Q: A phenylalanine sits on a strand of this target, a glyoxalase from Actinomycetota, among other greasy side chains and a few charged ones. The target sequence is MPSTTSSITEIGRVIIPVADQDRALAFYTEKLGLDVIADIPFGEGDRWIEVAPPGARTAVAFGPVLDGRVGVPTGVSFKTPDADALHDELAARGVDVDDVIAPPGAPRMFFFRDADSNTLHAAQEV

An 89-residue helical minibinder starts as MRYVDSKMFEEGMEYLANNPDGLFLFAAYLYKKAKAKEGVSLEEYIKAARRLFSRFKSAQELAEKLIEVFKNSKNREEFLERYLELVEQ

In silico complex, binder last:
């Protein structure tokens, strides 16, 4: 399809609310293995942070805390080659993970929480 | 006035200048931070970011201006105050 049509081509970034940006950065990089795309400090620990899986074009940002609430169902869904392996690895790293489920007609998947109790989703690539 | 680590800010501005949709969101975020005690609506900080962008010919020029403001500020409070002045000119 030509890229000049009036259509959405990708999700550029998704905002996740966090209470503490250093703690969030540590979770997403150390626990989830995401890369730091940008970390722009402007004083007293305030900064603009973007993280993404290696090679991915879509980033997760922690900068905008638009309404101040944390611990929300984000709707963010990560893909993984092996959901069971990822689940066990995250559990071993102390991440609050739910059991892996396999709904009829859907891939293996699970929900988990980040450091601010936001709910995230991981699903096996099909 | 100097920040000890202005390098990260400068590198970040270069990244955002090449990703101007991100620079727009960063501008809105800075406005929300500068107005934290008063509280602002989504409409208000989006409008502020639009106003700021309209003052510059390119994302590169805006990013360079923000670097200048940051480097000439002695701390976060002064940076955000000067940022508000820039938005509200």

How do they meet?

A: The binder's second helix lies across the target's F42 and W48, its first covers the target's I40, and its third reaches the loop around the target's L66. All structures and binding effects here are computed predictions, and none is measured. Each round mutates the baseline, the best design so far, and position numbers in mutations refer to the binder.

Q: The first round makes G to S at position 22, Y to R at 45 and I to F at 46. What happens?

A: Predicted affinity increases, and this becomes the baseline. Glycine only grazed the target's R13, whereas serine hydrogen bonds to both R13 and E50. Arginine trades tyrosine's packing on the target's L66 for a backbone hydrogen bond to V65 and a salt bridge with D67. The phenylalanine merely brushes V65. The new polar pairings plausibly help, though none is tested alone.

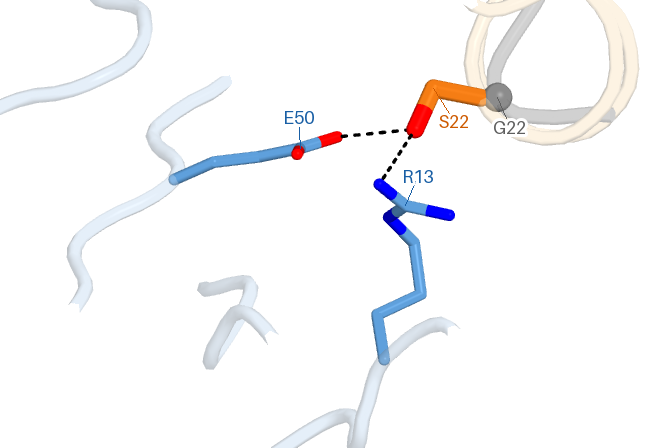
G to S at position 22 beside target R13 and E50, with the old side chain gray, the new one orange and target residues blue. Here and below, any dashes link polar atoms that lie close in one sampled model; the text goes by what most predictions agree on, which may be fewer bonds.

Q: What about V to M at position 4, L to Y at 30 and L to G at 42?

A: The variant ranks far lower, with no reliable bound structure. Leucine 30 packed on the target's F42, and the binder's leucine 42 on target V65 and L66. Crowding one contact and stripping away the other could both hurt.

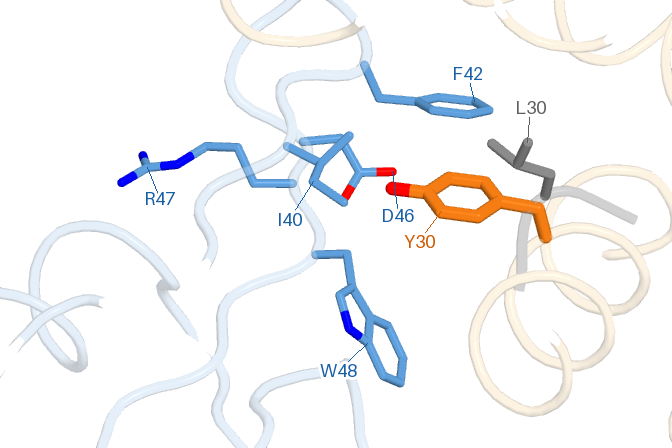
L to Y at position 30, near target F42 and W48.

Q: And G to I at position 12 alone?

A: It is predicted to destabilize the complex severely, leaving the binder's placement uncertain. The glycine lies just against the target's I40, so a branched side chain probably lacks room.

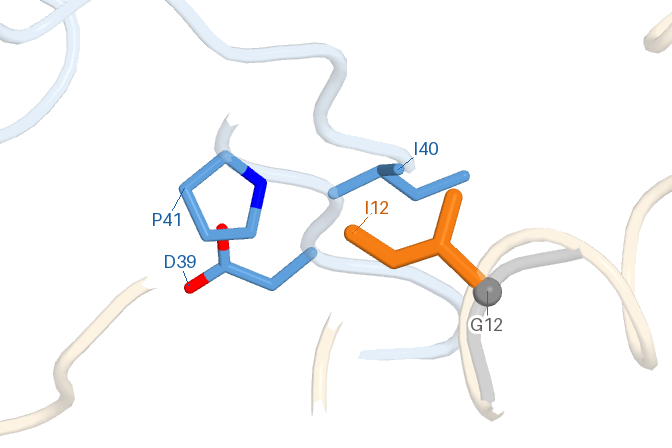
G to I at position 12, overlaid on the earlier pose near target I40.

Q: Next come F to S at position 26, Y to F at 29 and L to V at 80.

A: Predicted affinity decreases sharply, and no convincing pose emerges. All three original residues packed on the target's F42, and phenylalanine 26 also covered I40 and W48. Losing that central ring to a small polar serine is a likely cause.

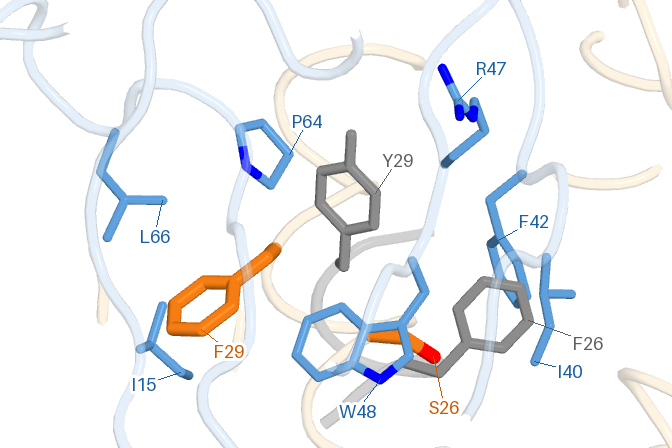
Y to F at position 29 and F to S at 26, near target I40, F42 and W48.

Q: How does S to Y at position 22 fare?

A: It ranks much lower. Tyrosine still hydrogen bonds to the target's R13 but not to E50, and the binder's D21 and L25 lose their contacts with R13. The bulky ring seems to disrupt a network that serine fits into.

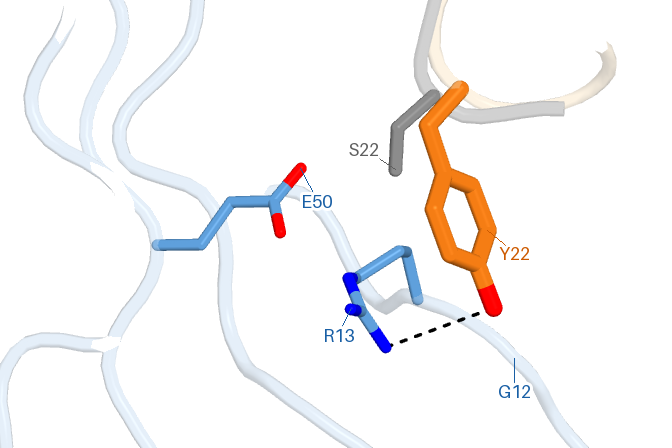
S to Y at position 22, with target G12, R13 and E50.

Q: What does L to N at position 30 do?

A: It is predicted to impair binding greatly. Leucine packed on the target's F42, which asparagine hardly reaches, and the binder's K33 and L80 lose that ring too. A polar amide is apparently a poor lining for this hydrophobic pocket.

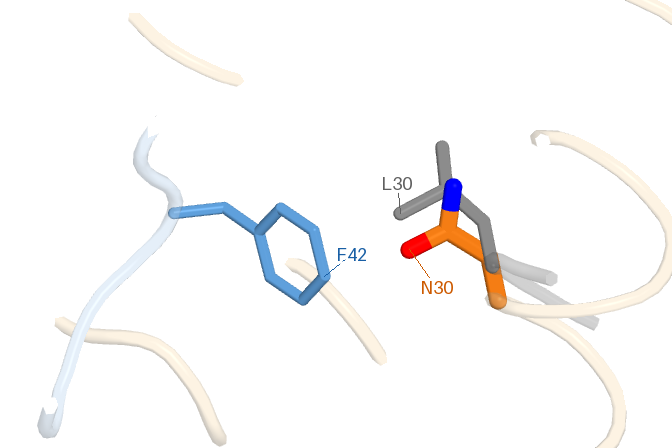
L to N at position 30, beside target F42.

Q: Suppose the round makes S to G at position 22, F to I at 46 and F to M at 53.

A: Predicted affinity decreases. The hydrogen bonds from position 22 to the target's R13 and E50 vanish, while positions 46 and 53 had little or no contact to lose. Arginine 45 remains, which suggests it is not the whole explanation for the first round's gain.

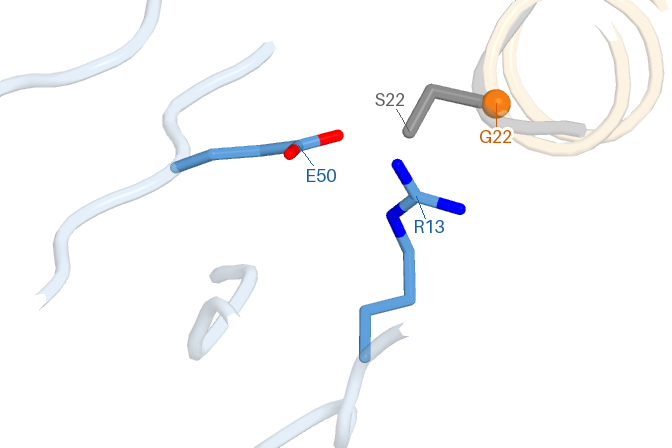
S to G at position 22, with target R13 and E50.

Q: What of R to Y at position 2, L to Y at 25, L to F at 42 and F to Y at 70?

A: This design ranks lower. Position 25 keeps the target's W48 but loses R13, and position 42 keeps L66 but loses V65. Position 70 still meets the target's F42, and position 2 stays off the interface. The larger rings may fit less snugly than the leucines.

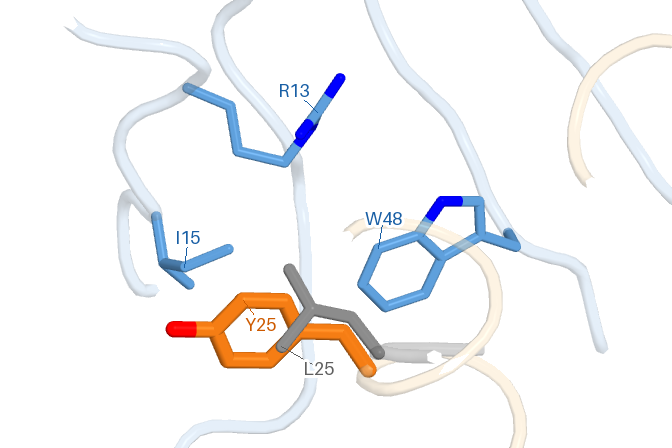
L to Y at position 25, among target R13, I15 and W48.

Q: Now M to W at position 1, L to R at 16 and A to G at 28?

A: They are predicted to destabilize the complex strongly, with no dependable pose. Leucine 16 packed on the target's I40, an unwelcoming neighbor for a charge. Glycine may also weaken the second helix.

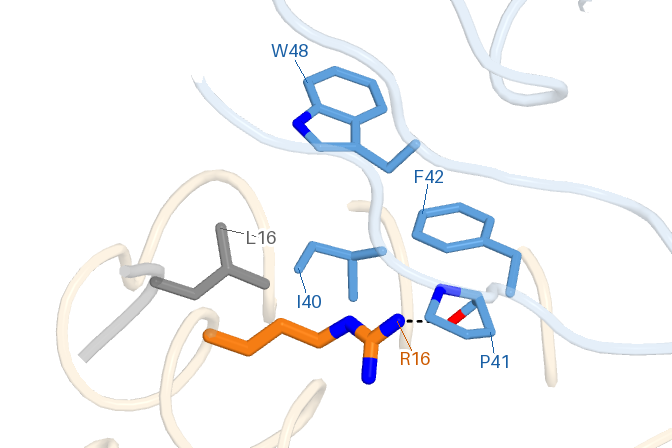
L to R at position 16, near target I40, F42 and W48.

Q: Take V to I at position 4, D to K at 21, L to I at 30 and R to K at 76.

A: Predicted affinity decreases steeply. Position 21 swaps its salt bridge with the target's R13 for one with E10, and position 4 loses its faint contact. Isoleucine 30 still meets the target's F42, and lysine 76 keeps bridges to E44 and D46. Placing a positive charge near R13 is the most obvious suspect.

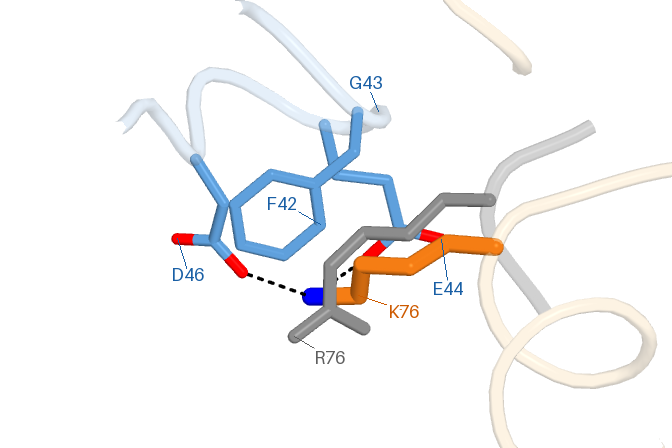
R to K at position 76, with target G43, E44 and D46.

Q: What follows from F to L at position 26, Y to D at 29, K to E at 32 and R to K at 45?

A: A far lower rank. Leucine 26 misses the target's I40, and aspartate 29 retains only W48, giving up F42, P64 and V65. Positions 32 and 45 both lose their salt bridges to the target's D67, which glutamate would be expected to repel.

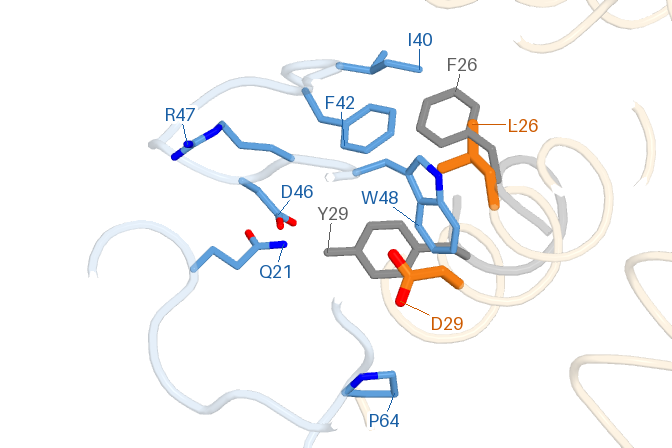
Y to D at position 29 and F to L at 26, near target I40, F42, W48 and P64.

Q: And Y to L at position 29 by itself?

A: It is predicted to improve binding and joins the baseline. Leucine keeps tyrosine's packing on the target's F42, P64 and V65, though W48 drops out in this model. With nothing added, the contacts don't explain the gain. Perhaps a smaller, wholly nonpolar side chain settles in more easily.

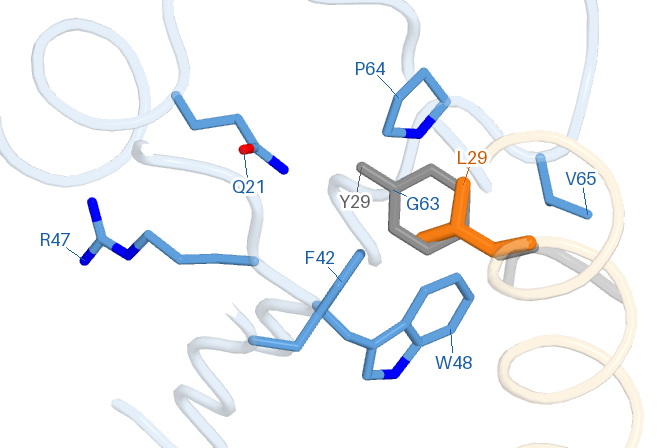
Y to L at position 29, among target F42, W48, P64 and V65.

Q: How about G to S at position 12, K to F at 33 and R to M at 45?

A: The design ranks far lower and has no trustworthy placement. Lysine 33 paired with the target's D46 and arginine 45 with D67. Neither replacement can form a salt bridge, and serine adds bulk beside the target's I40.

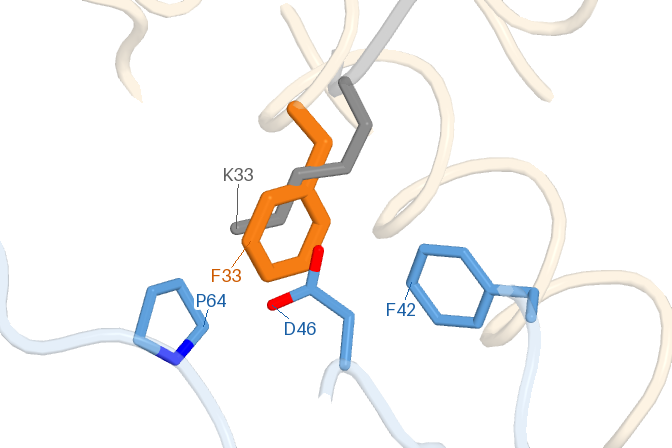
K to F at position 33, near target F42, D46 and P64.

Q: Consider M to K at position 8, E to K at 14, F to M at 53 and I to L at 67.

A: These are predicted to stabilize the complex, and all four enter the baseline. Methionine 8 packed on the target's D39 and P41. Lysine keeps P41 and forms a salt bridge with D39, a natural match for an acid. The other three make no lasting target contact, but could contribute indirectly.

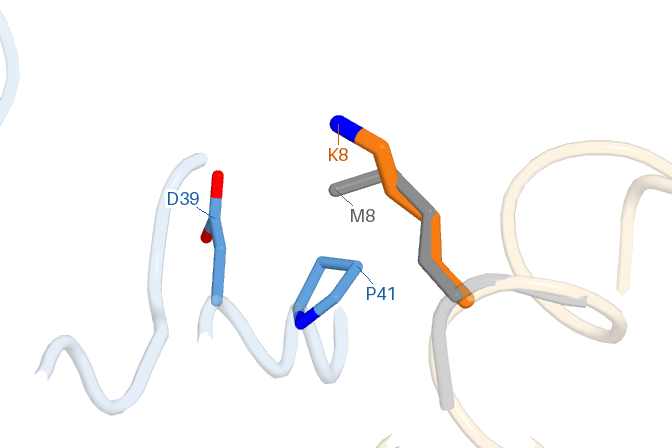
M to K at position 8, with target D39 and P41.

Q: What does G to S at position 12 do alone?

A: Predicted affinity decreases. Serine packs on the target's I40 and hydrogen bonds to the backbone of D39, yet the binder's M13 loses I40 and its F70 loses the target's F42. Even a small side chain here seems to shift neighboring packing.

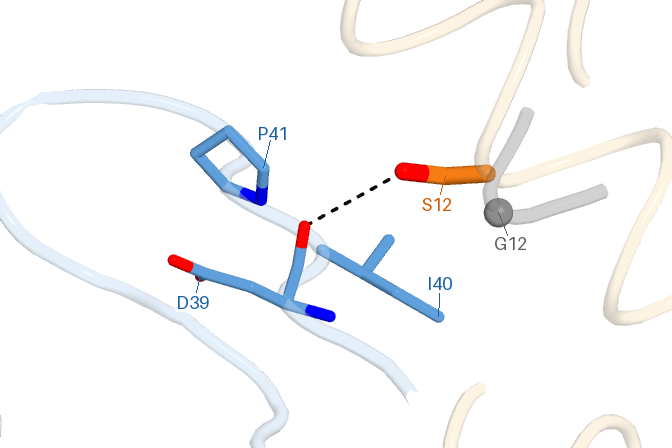
G to S at position 12, beside target D39, I40 and P41.

Q: Then L to Y at position 25, K to R at 32, L to K at 42 and F to I at 79?

A: Together they are predicted to impair binding badly. Tyrosine 25 keeps leucine's partners, but arginine 32 lacks the bridge to the target's D67, and lysine 42 scarcely reaches L66. Binder positions 79 and 80 both lose the target's F42. The damage may be cumulative.

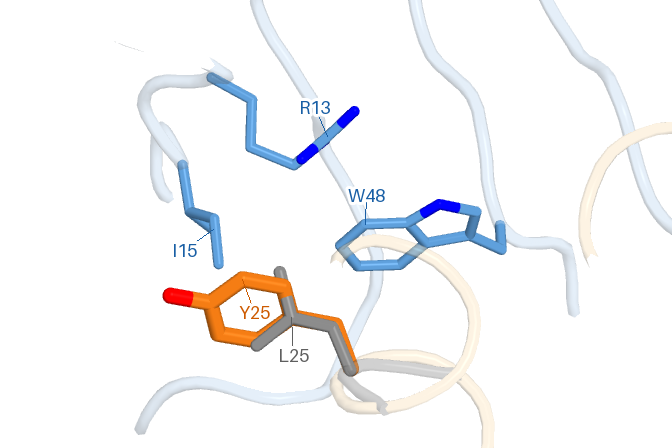
L to Y at position 25, near target R13, I15 and W48.

Q: What about F to M at position 26, L to D at 30, K to H at 32 and F to P at 70?

A: Predicted affinity decreases drastically, and the pose is unresolved. Positions 26, 30 and 70 all packed on the target's F42, and lysine 32 paired with D67. Aspartate would put a charge in that greasy pocket, while proline may break the fourth helix.

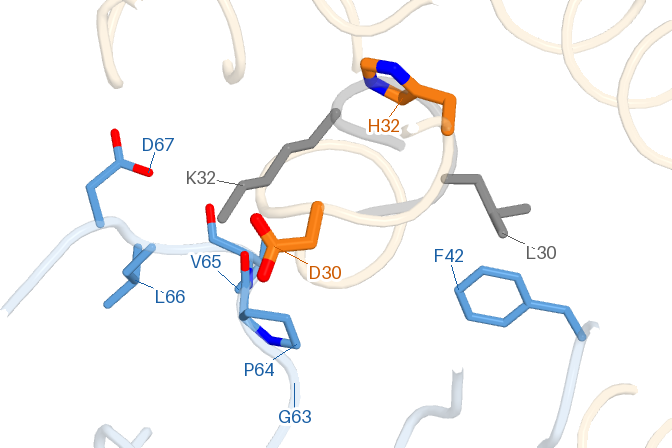
K to H at position 32 and L to D at 30, overlaid on the earlier pose near target F42, P64 and D67.

Q: And F to Y at position 9, G to L at 12, L to M at 29 and F to S at 70?

A: This ranks much lower. Leucine 12 reaches the target's I40, F42 and W48, but binder positions 9, 13 and 16 lose I40, and lysine 8 loses its bridge to D39. Methionine 29 keeps leucine's contacts, while serine 70 loses the target's F42. Bulk at 12 again appears to displace the first helix.

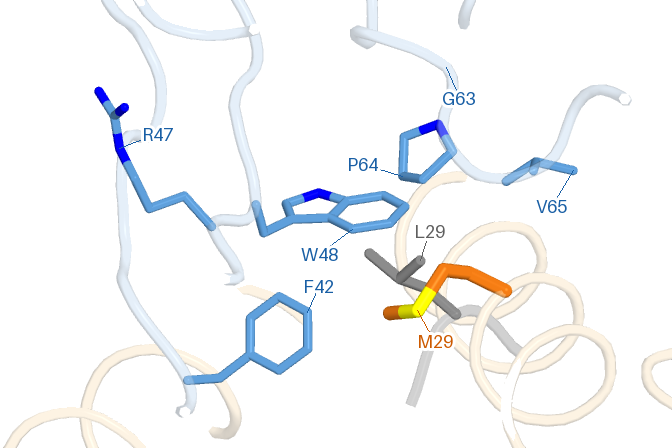
L to M at position 29, among target F42, W48, P64 and V65.

Q: How do D to T at position 5, F to L at 9 and R to I at 45 fare?

A: They are predicted to destabilize the complex greatly. Threonine 5 gives up a faint contact, and leucine 9 loses the target's I40. Isoleucine 45 packs on the target's V65 but cannot replace arginine's backbone hydrogen bond or bridge to D67. New contacts from the binder's Y3 evidently don't compensate.

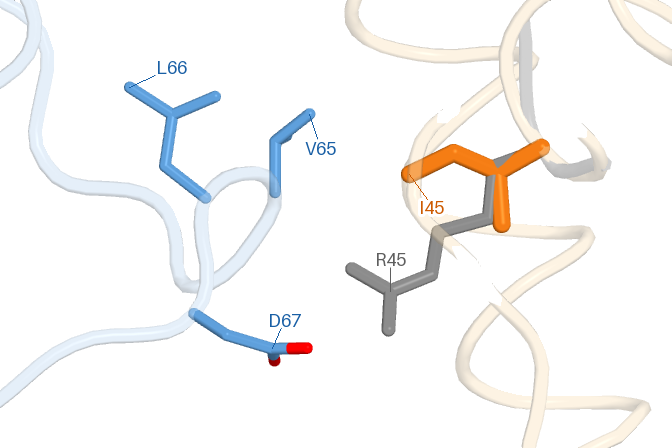
R to I at position 45, with target V65, L66 and D67.

Q: Which design is best overall?

A: The one completed by the round that introduces lysine 8, and it ranks far higher than the start. It carries K8, K14, S22, L29, R45, F46, M53 and L67, and its interface is confidently modelled. Its sequence is MRYVDSKKFEEGMKYLANNPDSLFLFAALLYKKAKAKEGVSLEERFKAARRLMSRFKSAQELAEKLLEVFKNSKNREEFLERYLELVEQ

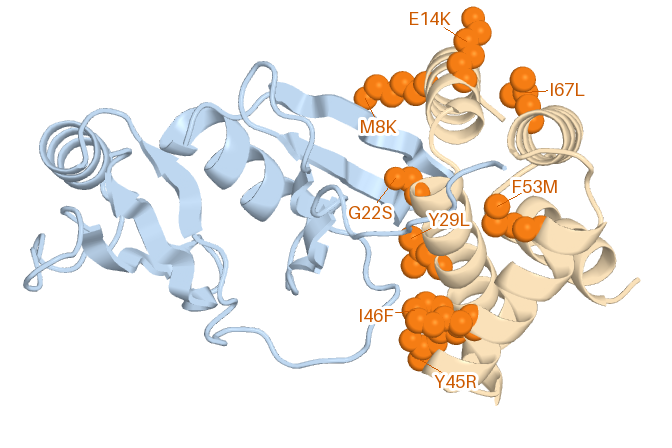
The final complex, with the target pale blue, the binder pale orange and side chains that differ from the start as orange spheres.

Q: What does this target want from a binder?

A: The predictions favor a hydrophobic enclosure for the target's F42, built from the binder's F26, L29, L30, F70, F79 and L80, with binder L25, F26 and L29 also covering the target's W48. Leucine outranks tyrosine at 29 and asparagine at 30. The binder's F9, M13 and L16 cover the target's I40, and glycine at 12 appears to let them approach.

Around that core, the predictions favor matched polar partners: binder D21 for target R13, a small serine at 22 for R13 and E50, lysine 8 for D39, lysine 33 and arginine 76 for D46, and lysine 32 and arginine 45 for D67. Most of these are inferred from grouped mutations, so their separate worth is uncertain. The things to avoid are side chains at 12, bulk at 22, polar groups in the pocket around the target's F42, and removing or reversing the surrounding charges.